Scientist: The target is a carboxymuconolactone decarboxylase-like domain-containing protein from Mycosphaerellales, possibly just one domain of it: MTDRLPPVKREDLPLSEQGSFDSLADLAGNLFGPPEQSPFVYRRASDDAFVGPFPLFLAAPEAGEHSMALFGKIGAIPGLPPDAREVAILTVGAHYQAAYELYAHVNVAKKKVEMAEEIVDAIARGEKPEVMNEECDVAYEAAKYLVGTPGPLPKELWERSMKVFGKQGTVVLVHYVGAYAYTCIMLNAMDCPVPEDE

The starting nanobody, numbered sequentially along the chain, is: EVQLVESGGGLVQAGGSLRLSCAASGFILSESITTWYRQAPGKEREWVAAISRDGSTYYADSVKGRFTISRDNSKNTVYLQMNSLKPEDTAVYYCNVEEGGGFFYADLYWGQGTQVTVSS

Structure prediction before any mutation:
Amino acid sequence: MTDRLPPVKREDLPLSEQGSFDSLADLAGNLFGPPEQSPFVYRRASDDAFVGPFPLFLAAPEAGEHSMALFGKIGAIPGLPPDAREVAILTVGAHYQAAYELYAHVNVAKKKVEMAEEIVDAIARGEKPEVMNEECDVAYEAAKYLVGTPGPLPKELWERSMKVFGKQGTVVLVHYVGAYAYTCIMLNAMDCPVPEDE
Amino acid sequence: EVQLVESGGGLVQAGGSLRLSCAASGFILSESITTWYRQAPGKEREWVAAISRDGSTYYADSVKGRFTISRDNSKNTVYLQMNSLKPEDTAVYYCNVEEGGGFFYADLYWGQGTQVTVSS
């Protein structure tokens, strides 16, 4: 597998950079749990190498660590139900056609949130599912607009979001859309592949 | 084994109070996000209140000022104090726990629910 930023093994880094690897591994462990328990691969089982966005984070470790810390803070704010959260994430991933992002979050949506496979698969293809609860419908429409259309979110969509999520949940929704747009752009810049089977 | 058991529901007159409990076994609530949801017959589930790992509390507008969420770490239990209850608060109340990163994914645990009925 030839990548712009290939998978990173600890032992392949200079000693001066191994501290940054260890710091990012600790952050990832706190955010994703142990690699063997994760619903998607972020450390290869064969050689413990970081895959996904982590080679890019390691290439600029201060920015990478702060990005991961920000994501941790966003994830700690309640108010956006887990299914609406995954709808927004998958909508962003489909817009950017970010293969790794879609791979990871199809697995999260199906295995951890236990969303209906037909809903998850439709969103991942860039299609709006025929039937979703109101919270998921709002998350879909707001995320799709925010990543696909320049300019402010329409007042109608803002008001729908305020009605179903309140101010707190609406703010969390916006953070998720922005954070995953950032991540998808990074993944696409390095042409990040889906991890191979195994 | 992880278990969440809600209790404290019941029938109460409008204007009255109830305290719901969500007791956890098999993990530590102070290291998780705990959220109360409710679902009335024929309606979609809605979130009500949450308490984060650091103890910060969050409320839906419909309950702000009337409900208080709290955590007793020594009992590994989260409470929802519900004051000034209205018939619109009638629902099954569910405790949900998010464990793990939360942003990329979380392990989700749900209780069985406890019925709250507010008579006019």
């Amino acid at each position: 597998m030839t990548d712009r930023l290939p998978p990173v093994k600890r032992e392949d880094l200079p000693l001066s950079e191994q501290g940054s690897f260890d710091s990012l591994a600790d952050l990832a462990g706190n955010l994703f749990g142990p690699p063997e328990q994760s619903p998607f691969v972020y450390r290869r089982a064969s050689d413990d190498a970081f895959v996904g966005p982590f080679p890019l984070f390691l290439a600029a470790p201060e920015a990478g660590e702060h990005s991961m810390a920000l994501f941790g803070k966003i994830g700690a704010i309640p108010g956006l139900p887990p299914d609406a959260r995954e709808v927004a994430i998958l909508t962003v991933g489909a817009h950017y056609q970010a293969a790794y992002e879609l791979y990871a979050h199809v697995n999260v949506a199906k295995k951890k949130v236990e969303m209906a496979e037909e809903i998850v698969d439709a969103i991942a293809r860039g299609e709006k599912p025929e039937v979703m609860n109101e919270e998921c419908d709002v998350a879909y429409e707001a995320a799709k607009y925010l990543v696909g259309t320049p300019g402010p979110l329409p007042k109608e969509l803002w008001e729908r979001s305020m009605k179903v999520f309140g101010k707190q949940g609406t703010v969390v929704l916006v953070h998720y859309v922005g954070a995953y747009a950032y991540t998808c752009i990074m993944l696409n810049a390095m042409d990040c592949p889906v991890p191979e089977d195994e | 084994e992880v278990q969440l058991v809600e209790s404290g529901g019941g029938l109460v007159q409008a204007g009255g109070s109830l305290r719901l409990s969500c007791a956890a076994s098999g993990f530590i609530l102070s290291e998780s996000i705990t959220t109360w949801y409710r679902q009335a017959p024929g309606k979609e589930r809605e979130w009500v209140a949450a308490i984060s790992r650091d103890g910060s509390t969050y409320y839906a507008d419909s309950v702000k000022g009337r409900f208080t969420i709290s955590r007793d770490n020594s009992k590994n239990t989260v409470y929802l104090q519900m004051n000034s209850l209205k018939p619109e608060d009638t629902a099954v109340y569910y405790c949900n726990v998010e464990e793990g990163g939360g942003f990329f994914y979380a392990d989700l645990y749900w209780g069985q629910g406890t019925q709250v009925t507010v008579s006019s």

Colleague: Every structure and outcome here is a computed prediction, with no measured affinities behind it.

Scientist: What happens with S52T and Y58E in CDR2, plus F103Y in CDR3?

Colleague: That mutant is predicted to destabilize the complex severely, and no reliable pose emerges. In the starting nanobody, Ser52 grazes the target's Ala76, and Tyr58 rests against Pro78 and Gln168. Phe103 sits among the target's Phe71, Ile74, Gly75, Tyr176, Ala179 and Tyr180. A hydroxyl may be costly in that largely nonpolar pocket, but the mutations can't be judged separately. The start remains the incumbent.

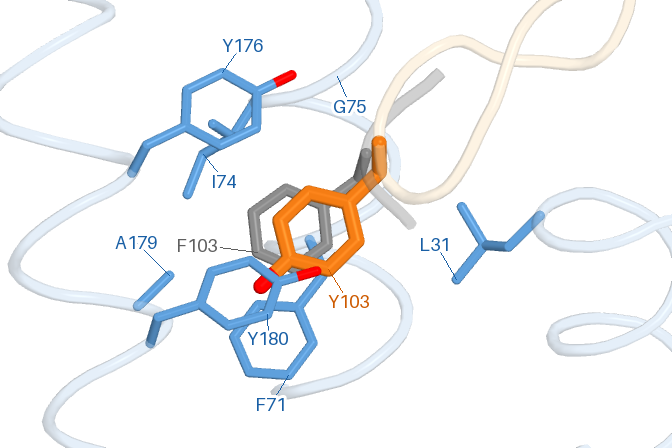
F103Y near the target's Phe71, Tyr176 and Tyr180, with the old side chain gray, the new one orange and target residues blue. Throughout, dashed lines are the polar contacts of just the one model drawn; the text follows the consensus of the predictions, so the two can differ.

Scientist: How about L29S in CDR1, with E98D and L108N in CDR3?

Colleague: Together they are predicted to destabilize the complex. Position 29 has no lasting target contact either way, and Asp98 keeps Glu98's salt bridge to the target's Arg85. Leu108 lies against the target's Pro82 and Val113, whereas polar Asn108 reaches only Pro82. Framework Glu44 also slips off the target's Asn133. The lost hydrophobic contact is a plausible cost.

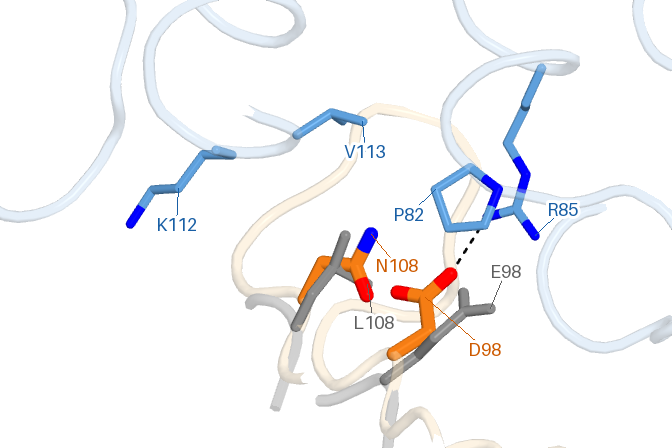
L108N and E98D beside the target's Pro82, Arg85 and Val113.

Scientist: And G101S with A106S, both in CDR3?

Colleague: This pair is predicted to stabilize the complex, so it becomes the incumbent. Gly101 only brushes the target, while Ser101 packs against its Leu31 and hydrogen-bonds to that residue's backbone. Ser106 stays peripheral, as alanine was, skimming the target's Arg85 and Lys112. Serine 101 looks the likelier contributor, perhaps also by limiting loop flexibility, but both carry forward.

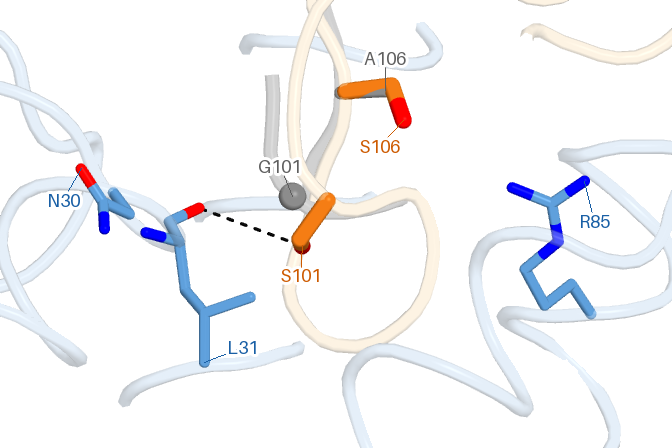
G101S and A106S with the target's Asn30, Leu31 and Arg85.

Scientist: What does S52T do alone?

Colleague: It is predicted to stabilize the complex and joins the incumbent. Where serine grazed the target's Ala76, threonine settles against Pro78, although the nanobody's Ile33 gives up its own contact with that proline. The added methyl group probably suits the nonpolar ring. This also points to Y58E or F103Y as the trouble in the earlier triple mutant.

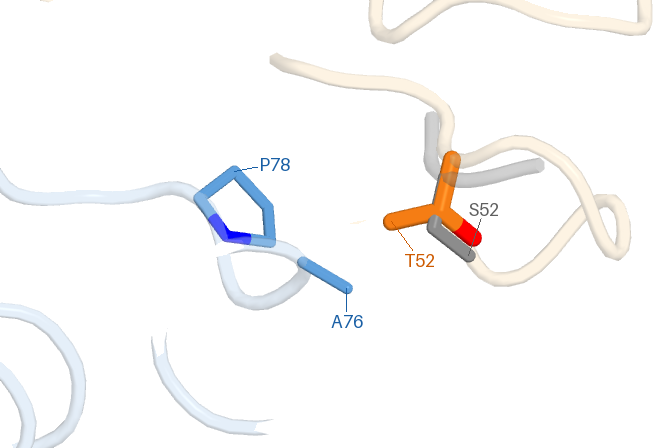
S52T next to the target's Ala76 and Pro78.

Scientist: What about S101G with Y105H, in CDR3?

Colleague: The prediction is that they strongly destabilize the complex. Gly101 surrenders the hydrogen bond and packing with the target's Leu31. Tyr105 spans the target's Phe32, Ser38, Pro39, Val108 and Lys112, while His105 holds only Phe32 and Pro39, though it keeps the hydrogen bond to Phe32's backbone. The nanobody's Phe103 and Phe104 pick up contacts with Gly75 and Tyr180, respectively, which apparently can't make up for the losses.

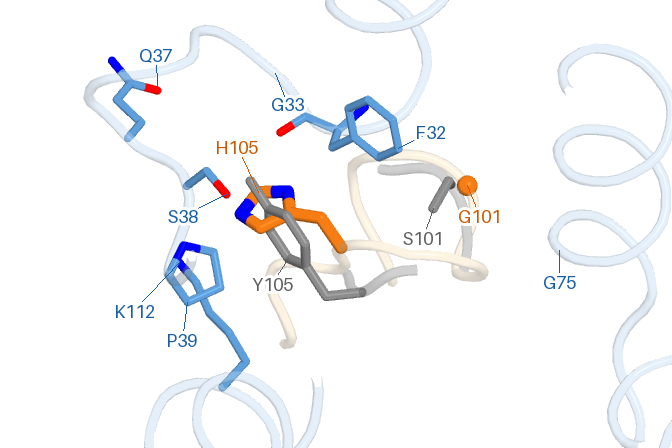
Y105H and S101G near the target's Phe32, Pro39, Gly75 and Lys112.

Scientist: Suppose the mutations are F103M and Y105L.

Colleague: They are predicted to destabilize the complex substantially. Met103 keeps most of the pocket contacts and the hydrogen bond from its backbone to the target's Tyr180, trading Ala179 for Gly75. Leu105 loses Ser38, Val108 and the hydrogen bond to Phe32, and the nanobody's Ser101 loses its bond to Leu31. Both replacements are hydrophobic, which suggests that the shape of a ring matters at one or both sites.

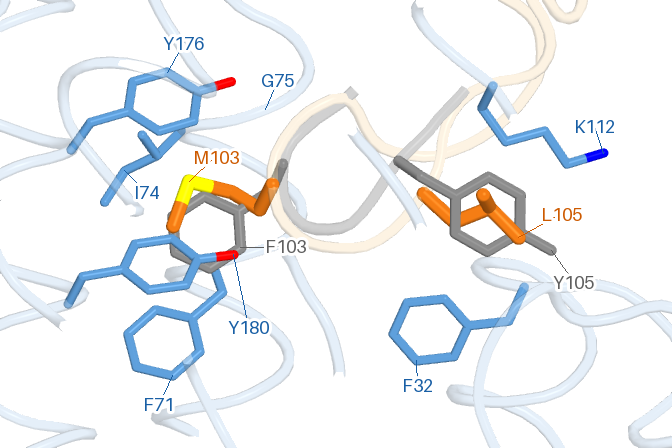
F103M and Y105L among the target's Phe32, Phe71, Lys112 and Tyr180.

Scientist: And F104L by itself?

Colleague: That single CDR3 mutation is predicted to destabilize the complex sharply. Phe104 nestles against the target's Leu31, Phe32, Met68 and Phe71. Leucine keeps only Phe32 of these, touching Phe40 and Tyr180 instead. I infer that this hydrophobic patch needs a broad aromatic face, which a smaller, branched side chain can't supply.

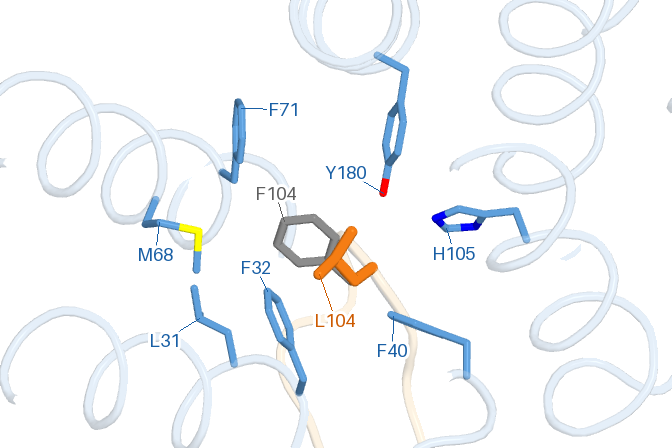
F104L with the target's Leu31, Phe32, Phe40, Met68, Phe71 and Tyr180.

Scientist: What if E98D accompanies S101G and Y105H?

Colleague: Again the mutant is predicted to destabilize the complex greatly, this time without a credible pose. The incumbent's contacts with the target's Arg85, Leu31 and Phe32 are all at stake. Shortening the acid at 98 may add strain, but the other mutations already fare badly without it.

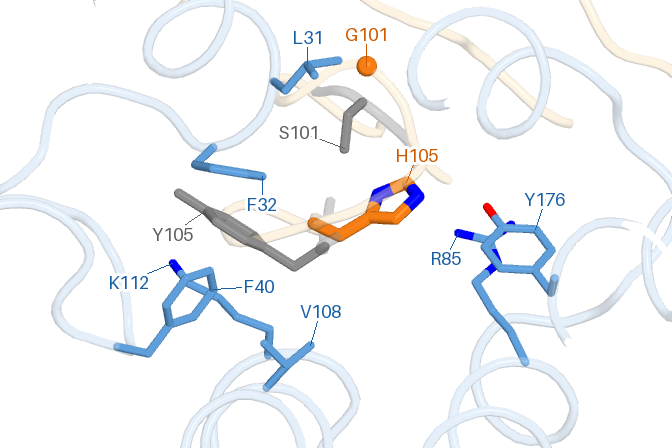
Y105H and S101G near the target's Leu31, Phe32, Val108 and Lys112.

Scientist: How does E98Y fare alone?

Colleague: It is predicted to destabilize the complex drastically, leaving no dependable pose. Glu98 pairs with the target's Arg85, and tyrosine replaces its negative charge with a bulky neutral ring. Losing the salt bridge probably matters, though crowding could contribute too.

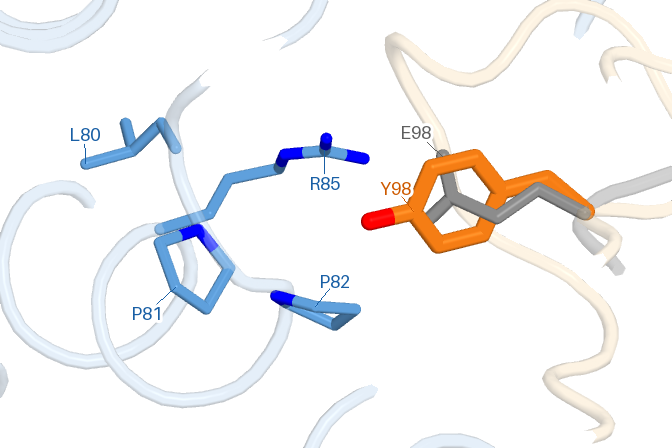
E98Y beside the target's Pro81, Pro82 and Arg85.

Scientist: What about F103L with L108E?

Colleague: Those are predicted to strongly destabilize the complex. Leu103 still touches the target's Phe71, Tyr176 and Tyr180 but misses Ile74 and Ala179, so it seems to underfill the pocket. Glu108 keeps Pro82 and loses Val113, as asparagine did. The nanobody's Phe104 gains Tyr180, but framework Glu44 loses its hydrogen bond and packing with the target's Glu134.

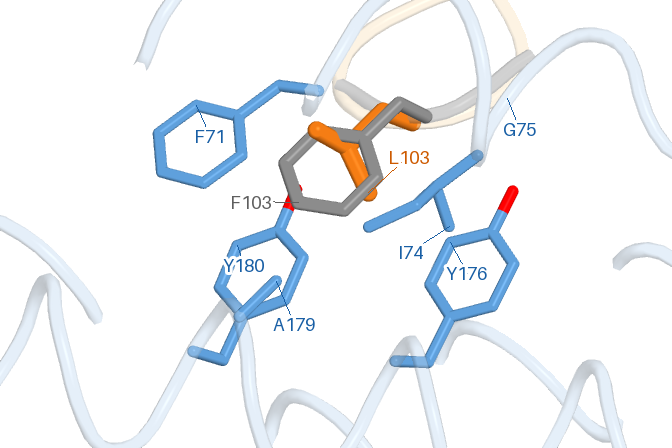
F103L among the target's Phe71, Ile74, Tyr176, Ala179 and Tyr180.

Scientist: Take G102Q, F104W and Y105F, all in CDR3.

Colleague: This combination is predicted to stabilize the complex, and all three enter the incumbent. Gln102 adds packing against the target's Gly75, and its backbone still hydrogen-bonds to Arg85, though no longer to Tyr176. Trp104 lays a larger ring on Phe32, Met68 and Phe71, letting go of Leu31. Phe105 keeps tyrosine's packing partners and adds Phe40, while giving up the hydrogen bond to Phe32. The nanobody's Ser101 also loses its bond to Leu31. Better nonpolar packing may outweigh the lost hydrogen bonds, but no single mutation can claim the gain.

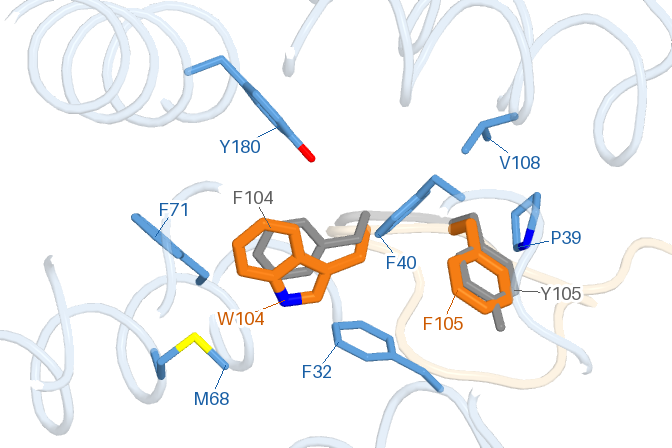
Y105F and F104W with the target's Phe32, Phe40, Met68 and Phe71.

Scientist: In CDR2, what do D54N, S56V and Y58V do?

Colleague: They are predicted to destabilize the complex. Positions 54 and 56 make no persistent target contact before or after. Val58 touches the target's Pro78 and Gln168 just as tyrosine does, so the contacts don't explain the result, although valine presumably covers less surface.

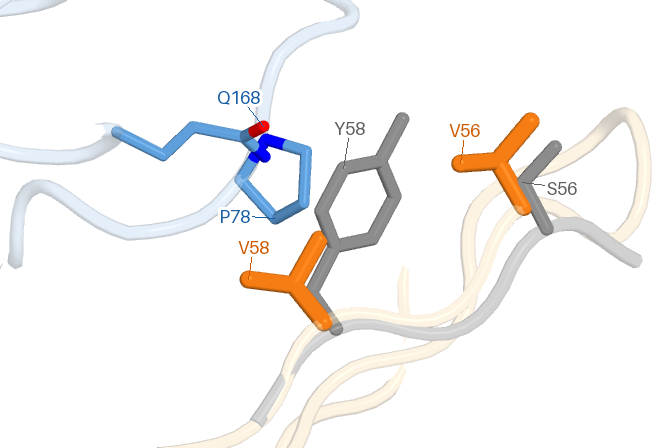
Y58V and S56V, shown with the target's Pro78 and Gln168.

Scientist: And Y58V paired with R53S?

Colleague: This mutant, too, is predicted to destabilize the complex. Neither arginine nor serine at 53 engages the target steadily, and Val58 again keeps Pro78 and Gln168. Since both mutants share Y58V, losing the ring is the simplest explanation, though it never appears alone.

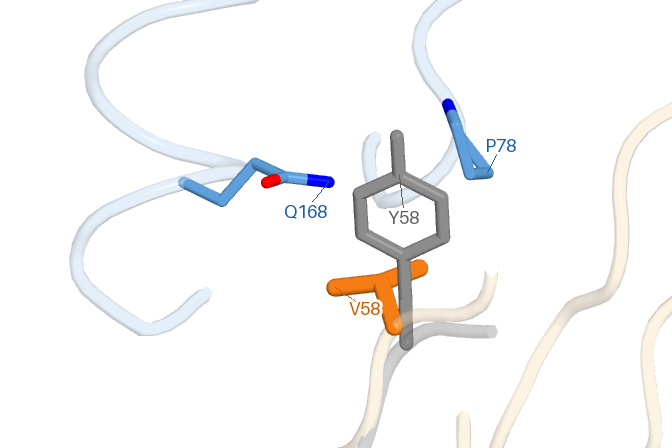
Y58V against the target's Pro78 and Gln168.

Scientist: How about Y58F, S101T and F103I?

Colleague: The three are predicted to destabilize the complex severely, with no trustworthy pose to inspect. Phe58 drops the hydroxyl of a residue by the target's Pro78 and Gln168, Thr101 adds a methyl beside Leu31, and Ile103 removes the ring from the Phe71 pocket. Branching close to the backbone at 101 or 103 might distort CDR3, but that is conjecture.

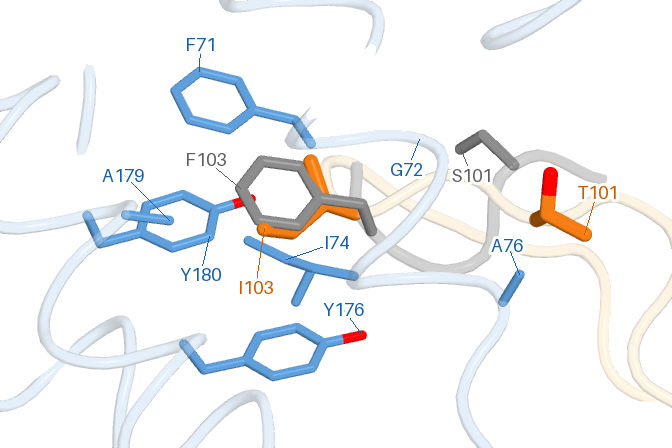
F103I and S101T near the target's Phe71, Ile74, Tyr176 and Tyr180.

Scientist: What comes of E98K with F105L?

Colleague: They are predicted to destabilize the complex greatly. Lys98 puts a positive charge where the target's Arg85 had an acidic partner, and it finds no stable contact. Leu105 leaves the surface around Phe32 and Pro39 and merely skims Pro82. The nanobody shifts, gaining a salt bridge from its Asp54 to the target's Lys73, while its Glu44 and Thr52 lose their previous partners. Charge repulsion and the missing ring could both drive the move.

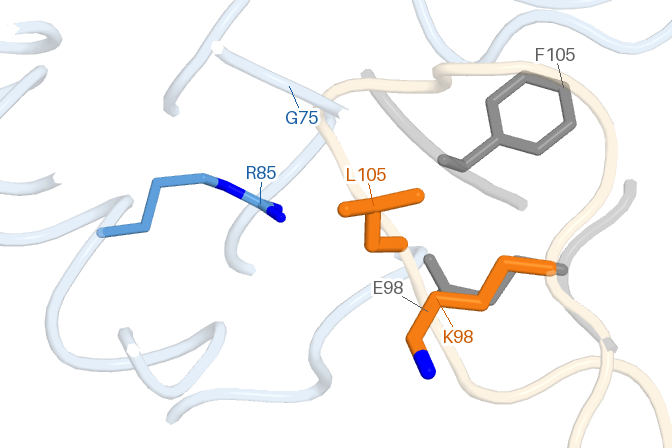
F105L and E98K with the target's Gly75 and Arg85, the old binder overlaid on the new pose.

Scientist: And S101Y, F103Y and S106I in CDR3?

Colleague: This mutant is predicted to strongly destabilize the complex, and its placement is unresolved. Tyr101 puts a large ring where serine fits against the target's Leu31, Tyr103 brings a hydroxyl to the hydrophobic pocket, and Ile106 enlarges a residue that hardly meets the target. Crowding is plausible, but I can't say where.

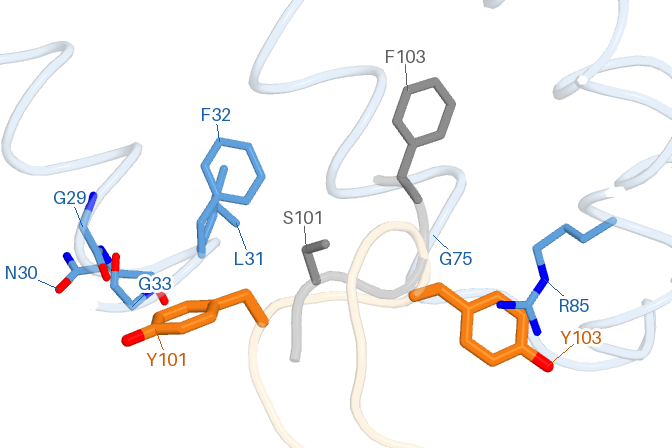
F103Y and S101Y near the target's Leu31, Phe32 and Gly75, the mutant overlaid on the incumbent's pose.

Scientist: What if F103Y comes with S101E and Q102N?

Colleague: That is predicted to destabilize the complex substantially, and the pose changes. Tyr103 leaves the pocket for a more polar setting by the target's Arg85, Glu86 and Lys112, hydrogen-bonding to Glu86. Glu101 loses Leu31, and Asn102 bonds to Asn30's backbone instead of Arg85. The nanobody's Trp104 loses Met68 while gaining Leu31 and Tyr176, and Phe105 loses Phe40 and Val108. The new hydrogen bonds seem a poor exchange for phenylalanine's fit in the pocket.

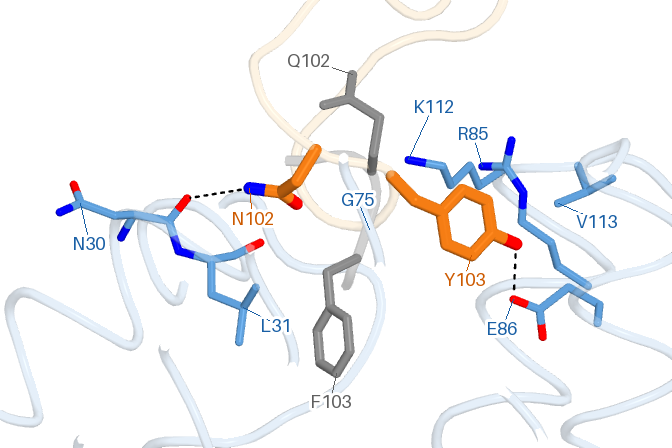
F103Y and Q102N with the target's Asn30, Arg85, Glu86 and Lys112, the old binder overlaid on the new pose.

Scientist: What about Y58N with S101T?

Colleague: The pair is predicted to destabilize the complex sharply, and no convincing pose forms. Asn58 takes the ring away from the target's Pro78, and Thr101 adds bulk by Leu31. Both mutants containing S101T lack a reliable pose, but both also alter Tyr58, so the cause stays open.

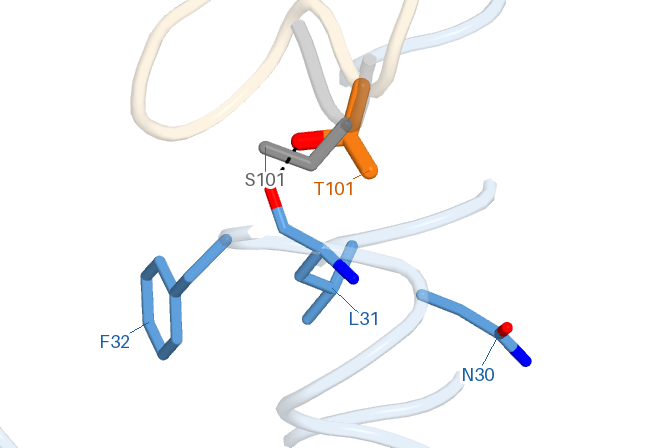
S101T beside the target's Asn30, Leu31 and Phe32.

Scientist: Which design comes out best overall?

Colleague: The incumbent carrying S52T, G101S, G102Q, F104W, Y105F and A106S. Relative to the start, it is predicted to stabilize the complex greatly, with a confidently modelled interface. Its sequence is: EVQLVESGGGLVQAGGSLRLSCAASGFILSESITTWYRQAPGKEREWVAAITRDGSTYYADSVKGRFTISRDNSKNTVYLQMNSLKPEDTAVYYCNVEEGSQFWFSDLYWGQGTQVTVSS

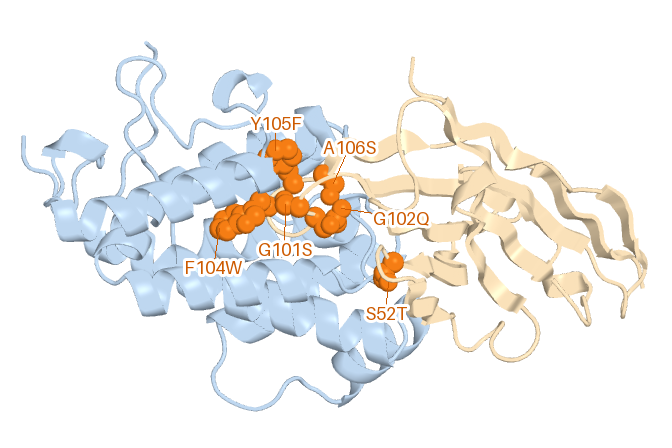
The whole final complex, with the target pale blue, the nanobody pale orange and side chains that differ from the start as orange spheres.

Scientist: So what does this target want from a binder?

Colleague: The predictions favor an aromatic core in CDR3. Phe103 fills the pocket around the target's Phe71, Tyr176 and Tyr180, Trp104 covers Phe32, Met68 and Phe71, and Phe105 extends across Pro39, Phe40 and Val108. Around that core, they favor a small serine at 101 against Leu31, an acid at 98 for Arg85, and hydrophobic Leu108 on Pro82 and Val113. Glutamine fits at 102, and Asp107 pairs with the target's Lys112.

In CDR2, they favor Thr52 and Tyr58 against the target's Pro78. The framework contributes too, with Tyr37 on the target's Pro81, Trp47 on Pro78 and Gly79, Glu44 by Glu134, and Arg45 forming salt bridges with Asp83 and Glu135, though none of these nanobody residues is varied.

The clearest things to avoid are leucine at 104 and tyrosine at 98. On weaker evidence, from combined mutations, the predictions also disfavor replacing Phe103 or Tyr58, putting leucine or histidine at 105, enlarging Ser101, reversing the charge at 98 and making 108 polar.